# Side-chain replacements in a nanobody against nicotinamide riboside kinase

A helical protein surface that mixes nonpolar side chains with charged ones poses a problem of balance. Covering the nonpolar groups releases water favorably, but burying a charge or an amide is costly unless it gains a partner. A nanobody faced this problem on nicotinamide riboside kinase from Polynucleobacter. All structures and binding outcomes described here were computed predictions, not measurements.

Target sequence: MTHVLKIAIIGAECTGKTTLAKDLTEAFKKDYPSAFVSEYLRTFVDQEKRTPKSEEQINIALTQKAAEKDTAKELIEANPEAAVVLLFCDTAPLLTSIYSEVVFAGSNAGLKEIAHNHDYDLTLFTQVDFPWIEDGMQRDGPVAQTKVHYRLKARLDELKIPYEPISGIPSERVKKTQKIIRSLLLKLQN

Starting nanobody: QVQLVESGGGLVQAGGSLRLSCAASGFTSNTYIVNWFRRAPGKEREFVAAIFLRSGNTFYTDSVQGRFTISRDHAKNTVSLQMNSLRPEDTAVYYCAANNINSKRFALYWGQGTRVTVSA

Structure prediction before any mutation:
């Protein structure tokens, strides 16, 4: 039975979340079947040029989880001899729920229920590091970034979700995170 | 054009069962998520259950977990919601909704709703 090691990378916008997810996927592909799952909320905002309505937020979160399951299934089917496959998820519904509270100015009990079913083997929390760099379409600015960061930290602590804070320049982030993931992989193989 | 038509609503006593259907047309692929939402009198619409048509994977809101079952019938292009152990709190208009996870343009399609009344 192939084990899917599912890793969530969460953090405020412009904290290097997507870069870390892509870098880790590339770093591990040499040794393990690995795939990246991109953030569907970004796709929505890029297409619709607006914040999602309540029911749309639920469906965005469900679409994210569907993409995770589909990607994992494809990895397993393509690698029938693999004992472990790695899934690097750029976001989780938990982060979507924080954006709903802070940026979309809404309350969404259904989204919170989905978000609280946080089913990842490892949660990486990208820290707010400077310099602040504009990278195209932004959902928030420096003030909203700070609010999202601390609301997310508070929610992780409230729900008792273990996480690894990740900071530093990209190479340092990858090096630290590789050590964490390889330690976890060693435990699964023994 | 995607169209969704709900059916199967009605009056039922508490503890009873009811099966809702959502007849879908215009799906261009198997990459749709089909959802059930409900709106109780005086309340906002809330999520009930979802099924991912490609994988068959399901998700349920906590209050219906273990009592409701969402399922698909590929041959009839329908999604059903089997509702068991019904409670007066399940009284609502139930809506079918769908989106294509692979579409370049997000669209959430809605049915007209079907009324479910659970009497004490």
């Amino acid at each position: 039975m192939t084990h899917v090691l599912k890793i969530a990378i969460i953090g405020a916008e412009c904290t290097g979340k997507t870069t870390l997810a892509k870098d880790l996927t590339e770093a591990f592909k040499k040794d393990y079947p690995s795939a990246f799952v991109s953030e569907y909320l970004r796709t929505f905002v890029d297409q619709e040029k607006r914040t999602p309505k309540s029911e749309e937020q639920i469906n965005i979160a469900l679409t994210q989880k569907a993409a995770e399951k589909d990607t994992a299934k494809e990895l397993i089917e393509a690698n029938p001899e693999a004992a472990v496959v790695l899934l690097f998820c750029d976001t989780a519904p938990l982060l979507t729920s924080i954006y709903s509270e802070v940026v979309f100015a809404g309350s969404n009990a259904g989204l919170k229920e989905i978000a609280h079913n946080h089913d990842y083997d490892l949660t990486l929390f990208t820290q707010v590091d400077f310099p602040w760099i504009e990278d195209g379409m932004q959902r928030d600015g420096p003030v909203a970034q700070t609010k999202v960061h601390y609301r997310l930290k508070a929610r992780l602590d409230e729900l008792k979700i273990p996480y690894e804070p990740i900071s530093g320049i990209p190479s340092e982030r990858v090096k630290k995170t590789q050590k964490i993931i390889r330690s976890l992989l060693l435990k699964l193989q023994n | 054009q995607v169209q969704l038509v709900e059916s199967g609503g009605g009056l039922v006593q508490a503890g009873g069962s009811l099966r809702l259907s959502c007849a879908a047309s215009g799906f261009t692929s198997n990459t749709y998520i089909v959802n059930w939402f409900r709106r109780a009198p005086g309340k906002e619409r809330e999520f009930v259950a979802a099924i991912f048509l490609r994988s068959g994977n399901t998700f349920y809101t906590d209050s219906v977990q273990g009592r409701f079952t969402i399922s698909r019938d590929h041959a009839k292009n329908t999604v059903s919601l089997q509702m068991n152990s019904l409670r007066p709190e399940d009284t609502a208009v139930y809506y079918c909704a769908a989106n294509n996870i692979n579409s370049k343009r997000f669209a959430l399609y809605w049915g007209q709703g079907t009324r479910v009344t659970v009497s004490a």

Residues are numbered sequentially along each chain, without an antibody numbering scheme. Each design was made from the best one so far, called the baseline, and compared with it.

## L108N

For the L108N variant, the predicted strength of binding shrank. L108, in the nanobody's third binding loop (CDR3), had rested against target E55, whose side chain has a nonpolar stem beneath its charge. Asparagine is similar in size but polar, and may have covered that stem poorly. The variant could not be placed reliably on the target.

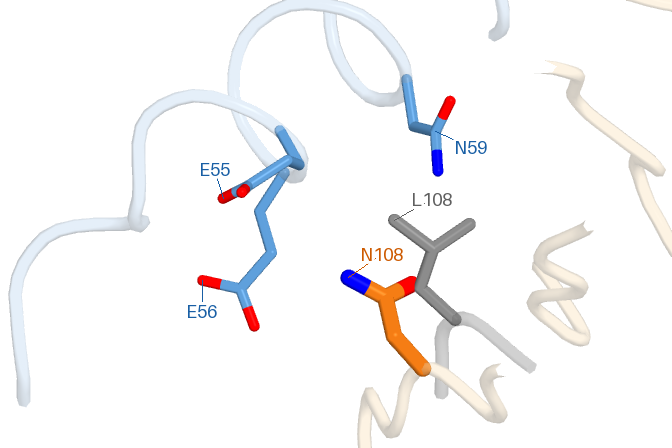
L108N is shown near target E55, E56 and N59, with the old side chain gray, the new one orange and target residues blue. Here and below, any dashes link polar atoms that lie close in one sampled model; the text follows the consensus of the predictions, so the two can differ.

## N99S

With N99S, predicted binding held about level. In CDR3, N99 had hydrogen-bonded to target N59 and T63 and packed against N59. The shorter serine kept only the hydrogen bond to N59, suggesting that the other contacts contributed little net benefit. The baseline stayed unchanged.

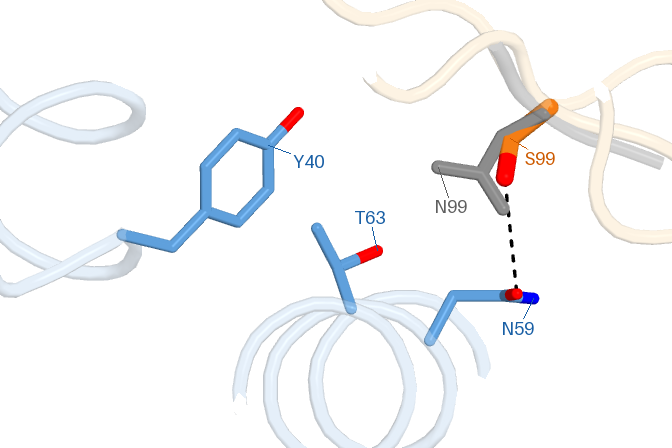
N99S is shown with target Y40, N59 and T63.

## L108R

The L108R variant was predicted to bind less tightly than the baseline. Trading leucine's packing against target E55 for an opposite charge might look attractive, but no dependable binding geometry emerged. Nanobody R45 already formed a salt bridge with E55, so another long cation may have added crowding and repulsion.

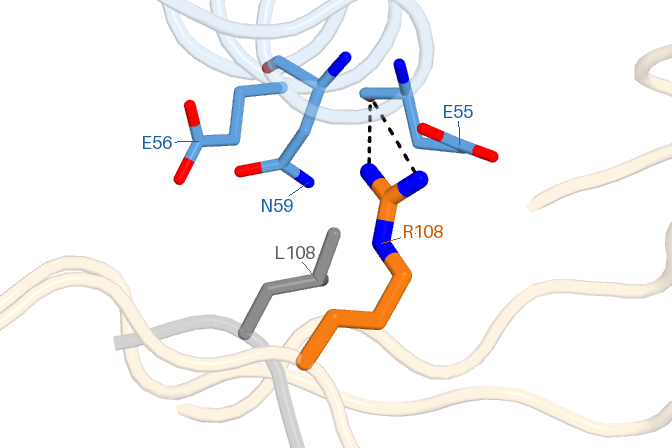
L108R is shown beside target E55, E56 and N59.

## R105S

Judged against the baseline, the R105S variant's modelled hold was looser. R105 in CDR3 had only grazed target Q47 and E48, and the serine variant's placement was uncertain, so direct contacts explained little. Removing a positive charge near an acidic patch may have weakened longer-range attraction.

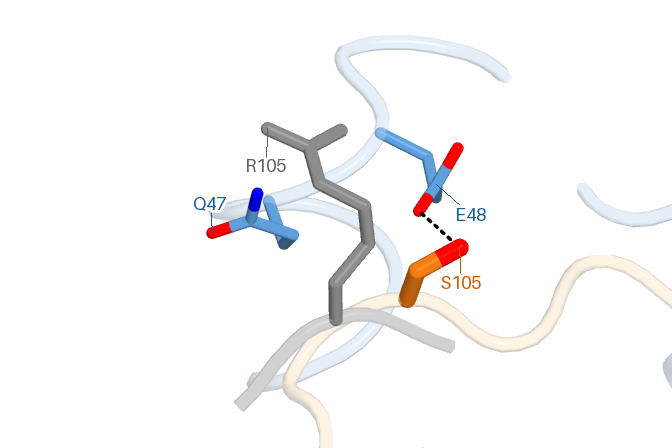
R105S is shown with target Q47 and E48.

## N99I

Computed binding strength fell with N99I. Isoleucine's side chain could not reproduce the hydrogen bonds from N99 to target N59 and T63, and no trustworthy arrangement of the complex was found. Isoleucine also branches close to the backbone, so its shape may have fitted this part of CDR3 poorly.

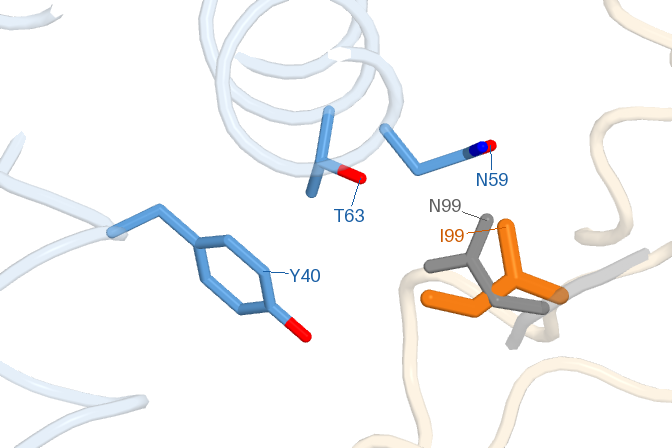
N99I is shown near target Y40, N59 and T63.

## R105Y

The consequence of R105Y was worse predicted binding. Tyrosine put a large, neutral ring where arginine had brushed target Q47 and E48, and its own contacts could not be established. Since small and large neutral replacements both lost ground, charge seemed a likelier explanation than size.

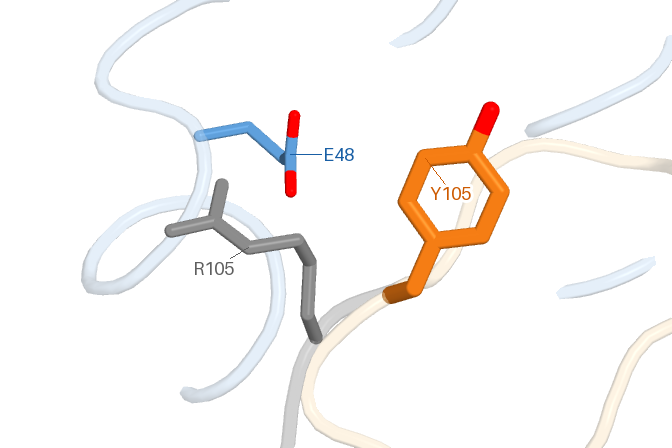
R105Y, laid onto the earlier design's pose, is shown with target E48.

## I33F

The I33F design was expected to bind less tightly than the baseline. I33 in CDR1 had nestled against target L62 and T63, near the middle of the site. Phenylalanine preserved the nonpolar character, but its larger, rigid ring may not have fitted against the helix. The predicted complex was too uncertain to confirm this.

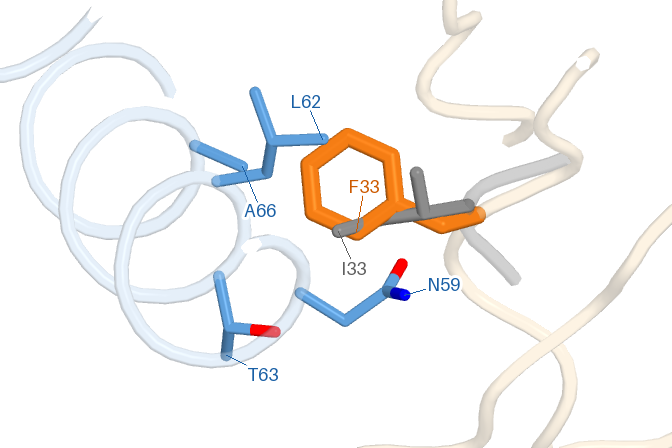
I33F is shown among target N59, L62, T63 and A66.

## F106N

Compared with the baseline, F106N had a looser predicted grip. F106 in CDR3 had packed against target Y40, F44 and E56, a partly aromatic surface well suited to a phenyl ring. The smaller, polar asparagine probably left much of it uncovered, although no clear binding mode was obtained.

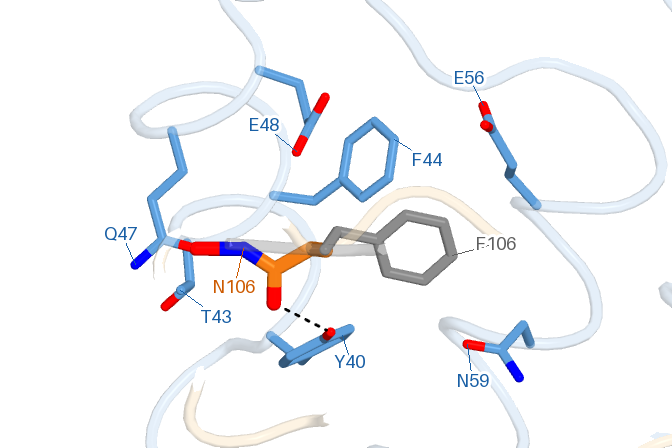
F106N is shown with nearby target residues, including Y40, F44 and E56.

## N99L

For N99L, the predicted strength of binding persisted at about the baseline's level. Leucine packed against target N59 without asparagine's hydrogen bonds. Elsewhere, nanobody I33 gained contact with target N59 and nanobody F52 with target T63, while nanobody F37 and F106 lost their respective contacts with target I58 and E56.

Hydrogen bonding at position 99 therefore appeared dispensable. Leucine branches farther from the backbone than isoleucine, which supported shape as the explanation for N99I. The replacement was not carried forward.

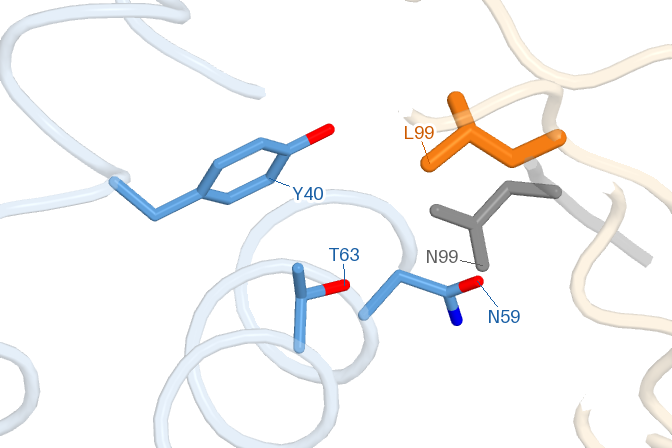
N99L is shown beside target Y40, N59 and T63.

## L108D

Modelled binding worsened with L108D. Aspartate introduced a negative charge where leucine had touched target E55, with target E56 nearby. Repulsion was plausible, though the variant had no reliable docked position. Neutral polar, positive and negative replacements had now all fared worse here, pointing to the value of leucine's nonpolar packing.

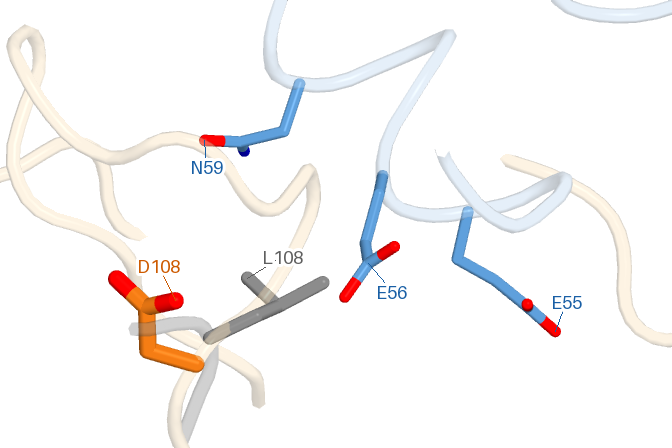
L108D, laid onto the earlier design's pose, is shown with target E55, E56 and N59.

## N35H

The N35H variant was computed to bind less tightly than the baseline. N35 in CDR1 had hydrogen-bonded to target N59. Histidine can also form hydrogen bonds, but its bulkier ring presents them at different distances and angles, which may have spoiled the match. Where it would sit remained unresolved.

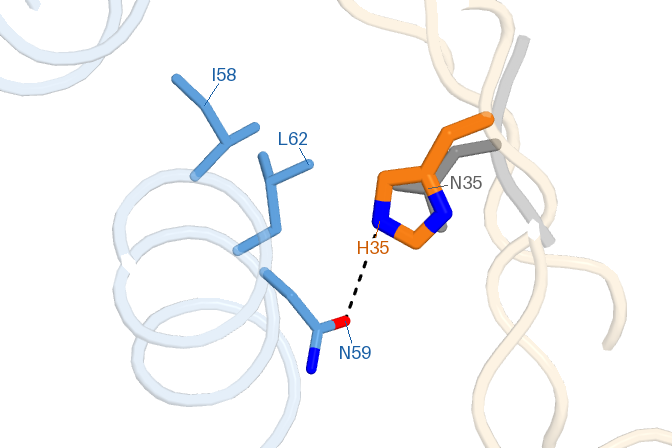
N35H is shown near target I58, N59 and L62.

## F59M

Set against the baseline, the predicted hold of F59M was looser. The nanobody's F59, in CDR2, had lain against target L62. Methionine is also nonpolar, but its flexible chain may have been a poor substitute for a broad, flat ring. Its contacts could not be assigned with confidence.

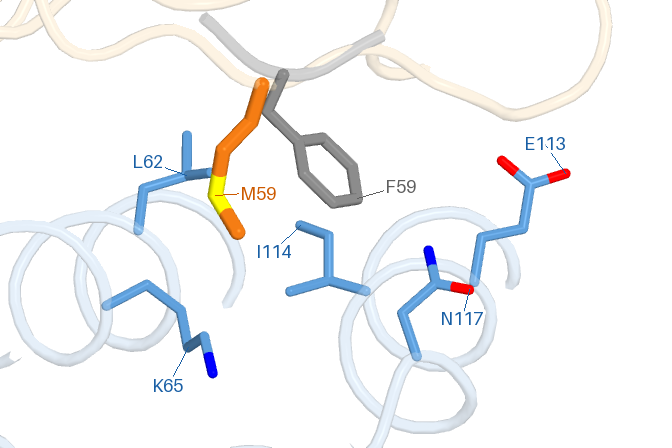
F59M is shown with target L62, K65, E113, I114 and N117.

## F106R

Predicted binding strength declined for F106R. Arginine offered length and a flat end group, but brought a strongly hydrated charge to the spot where phenylalanine had met target Y40, F44 and E56. No convincing complex emerged to support a pairing with E56. As with F106N, loss of aromatic packing was the likely cost.

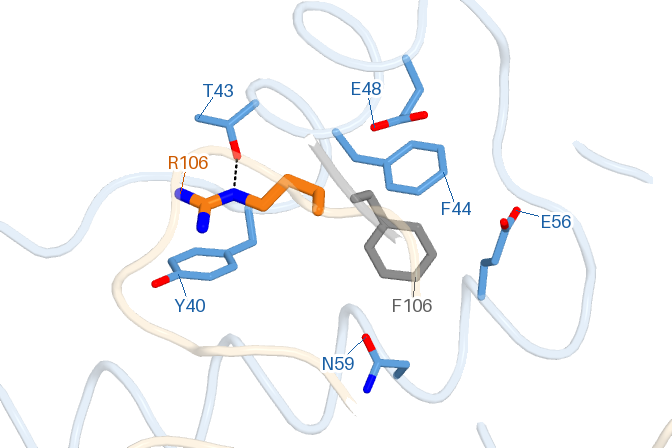
F106R is shown among target residues including Y40, F44, E48 and E56.

## N57D

With N57D, predicted binding improved greatly. N57 in CDR2 had simply rested against target K69, whereas aspartate formed a salt bridge with it. Aspartate has nearly the shape of asparagine, so it probably supplied a complementary charge without needing extra room.

Across the interface, nanobody R105 also gained a salt bridge with target E48, so the benefit may not have been wholly local. This design became the baseline.

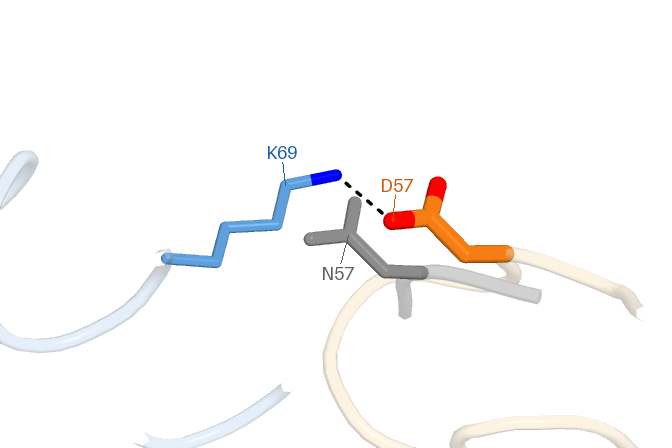
N57D is shown with target K69.

## L53V

Added to N57D, L53V gave a design predicted to bind more tightly than the baseline. Neither leucine nor valine at this CDR2 position made persistent contact with the target, so the contacts did not explain the gain. An effect on the loop's shape was possible. L53V was carried forward with N57D.

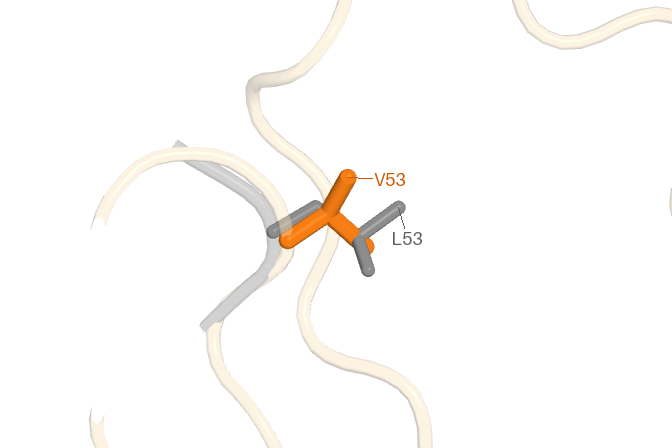
L53V is shown with no target residue close enough to be drawn.

## F52L

Judged against the L53V/N57D baseline, the F52L variant's modelled hold was firmer. F52 in CDR2 had packed against target L62 and A66. Leucine kept those contacts and also reached target K65, while nanobody I33 recovered the contact with target T63 seen in the starting design. The smaller side chain may have settled more closely against the helix and the lysine's nonpolar stem. The replacement was kept.

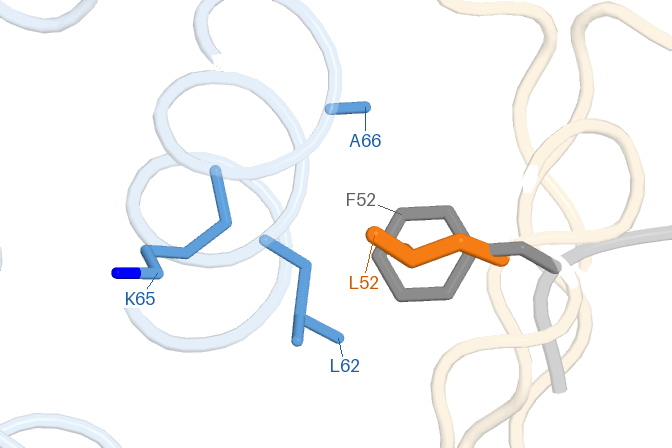
F52L is shown beside target L62, K65 and A66.

## F52L/L53V/N57D

The best design overall was F52L/L53V/N57D, with far better predicted binding than the start and a confidently modelled interface. All its replacements lay in CDR2.

Final nanobody: QVQLVESGGGLVQAGGSLRLSCAASGFTSNTYIVNWFRRAPGKEREFVAAILVRSGDTFYTDSVQGRFTISRDHAKNTVSLQMNSLRPEDTAVYYCAANNINSKRFALYWGQGTRVTVSA

In that loop, unchanged R54 formed a salt bridge with target D70, and S55 touched target K69. Some like charges remained close together: nanobody R54 lay near target K73, and nanobody D62 near target E113.

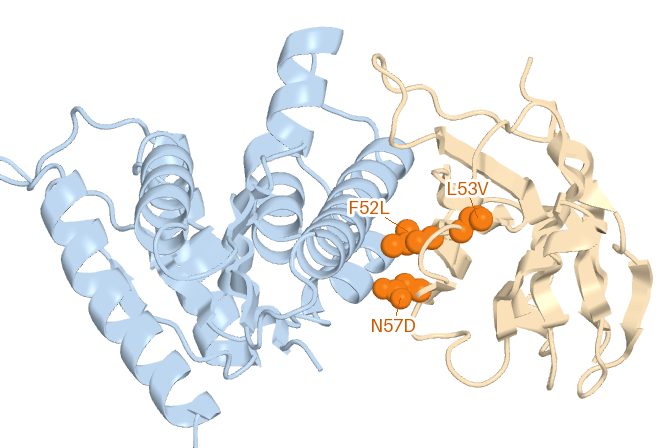
The whole final complex is shown with the target pale blue, the nanobody pale orange and the F52L/L53V/N57D side chains as orange spheres.

## What this target wants from a binder

The predictions favored a nonpolar center of well-matched shapes. Around target L62, that meant isoleucine at nanobody position 33, leucine at 52 and phenylalanine at 59. In CDR3, they favored an aromatic ring at 106 against target Y40 and F44, and leucine at 108 against target E55. The framework's F37, F47 and W110 added packing and R45 a salt bridge, though none was varied.

Among the polar positions, the predictions favored aspartate at 57 facing target K69, arginine at 105 facing target E48, and a compact amide at 35 facing target N59. Position 99 tolerated serine or leucine, while valine was preferred to leucine at 53 despite lacking a steady contact.

The changes to avoid, on these predictions, were polar or charged residues at 106 and 108, larger rings at 33 and 35, methionine at 59, isoleucine at 99, and loss of the positive charge at 105. A new complementary charge helped predicted binding where it preserved the side chain's shape, but not where it displaced nonpolar packing.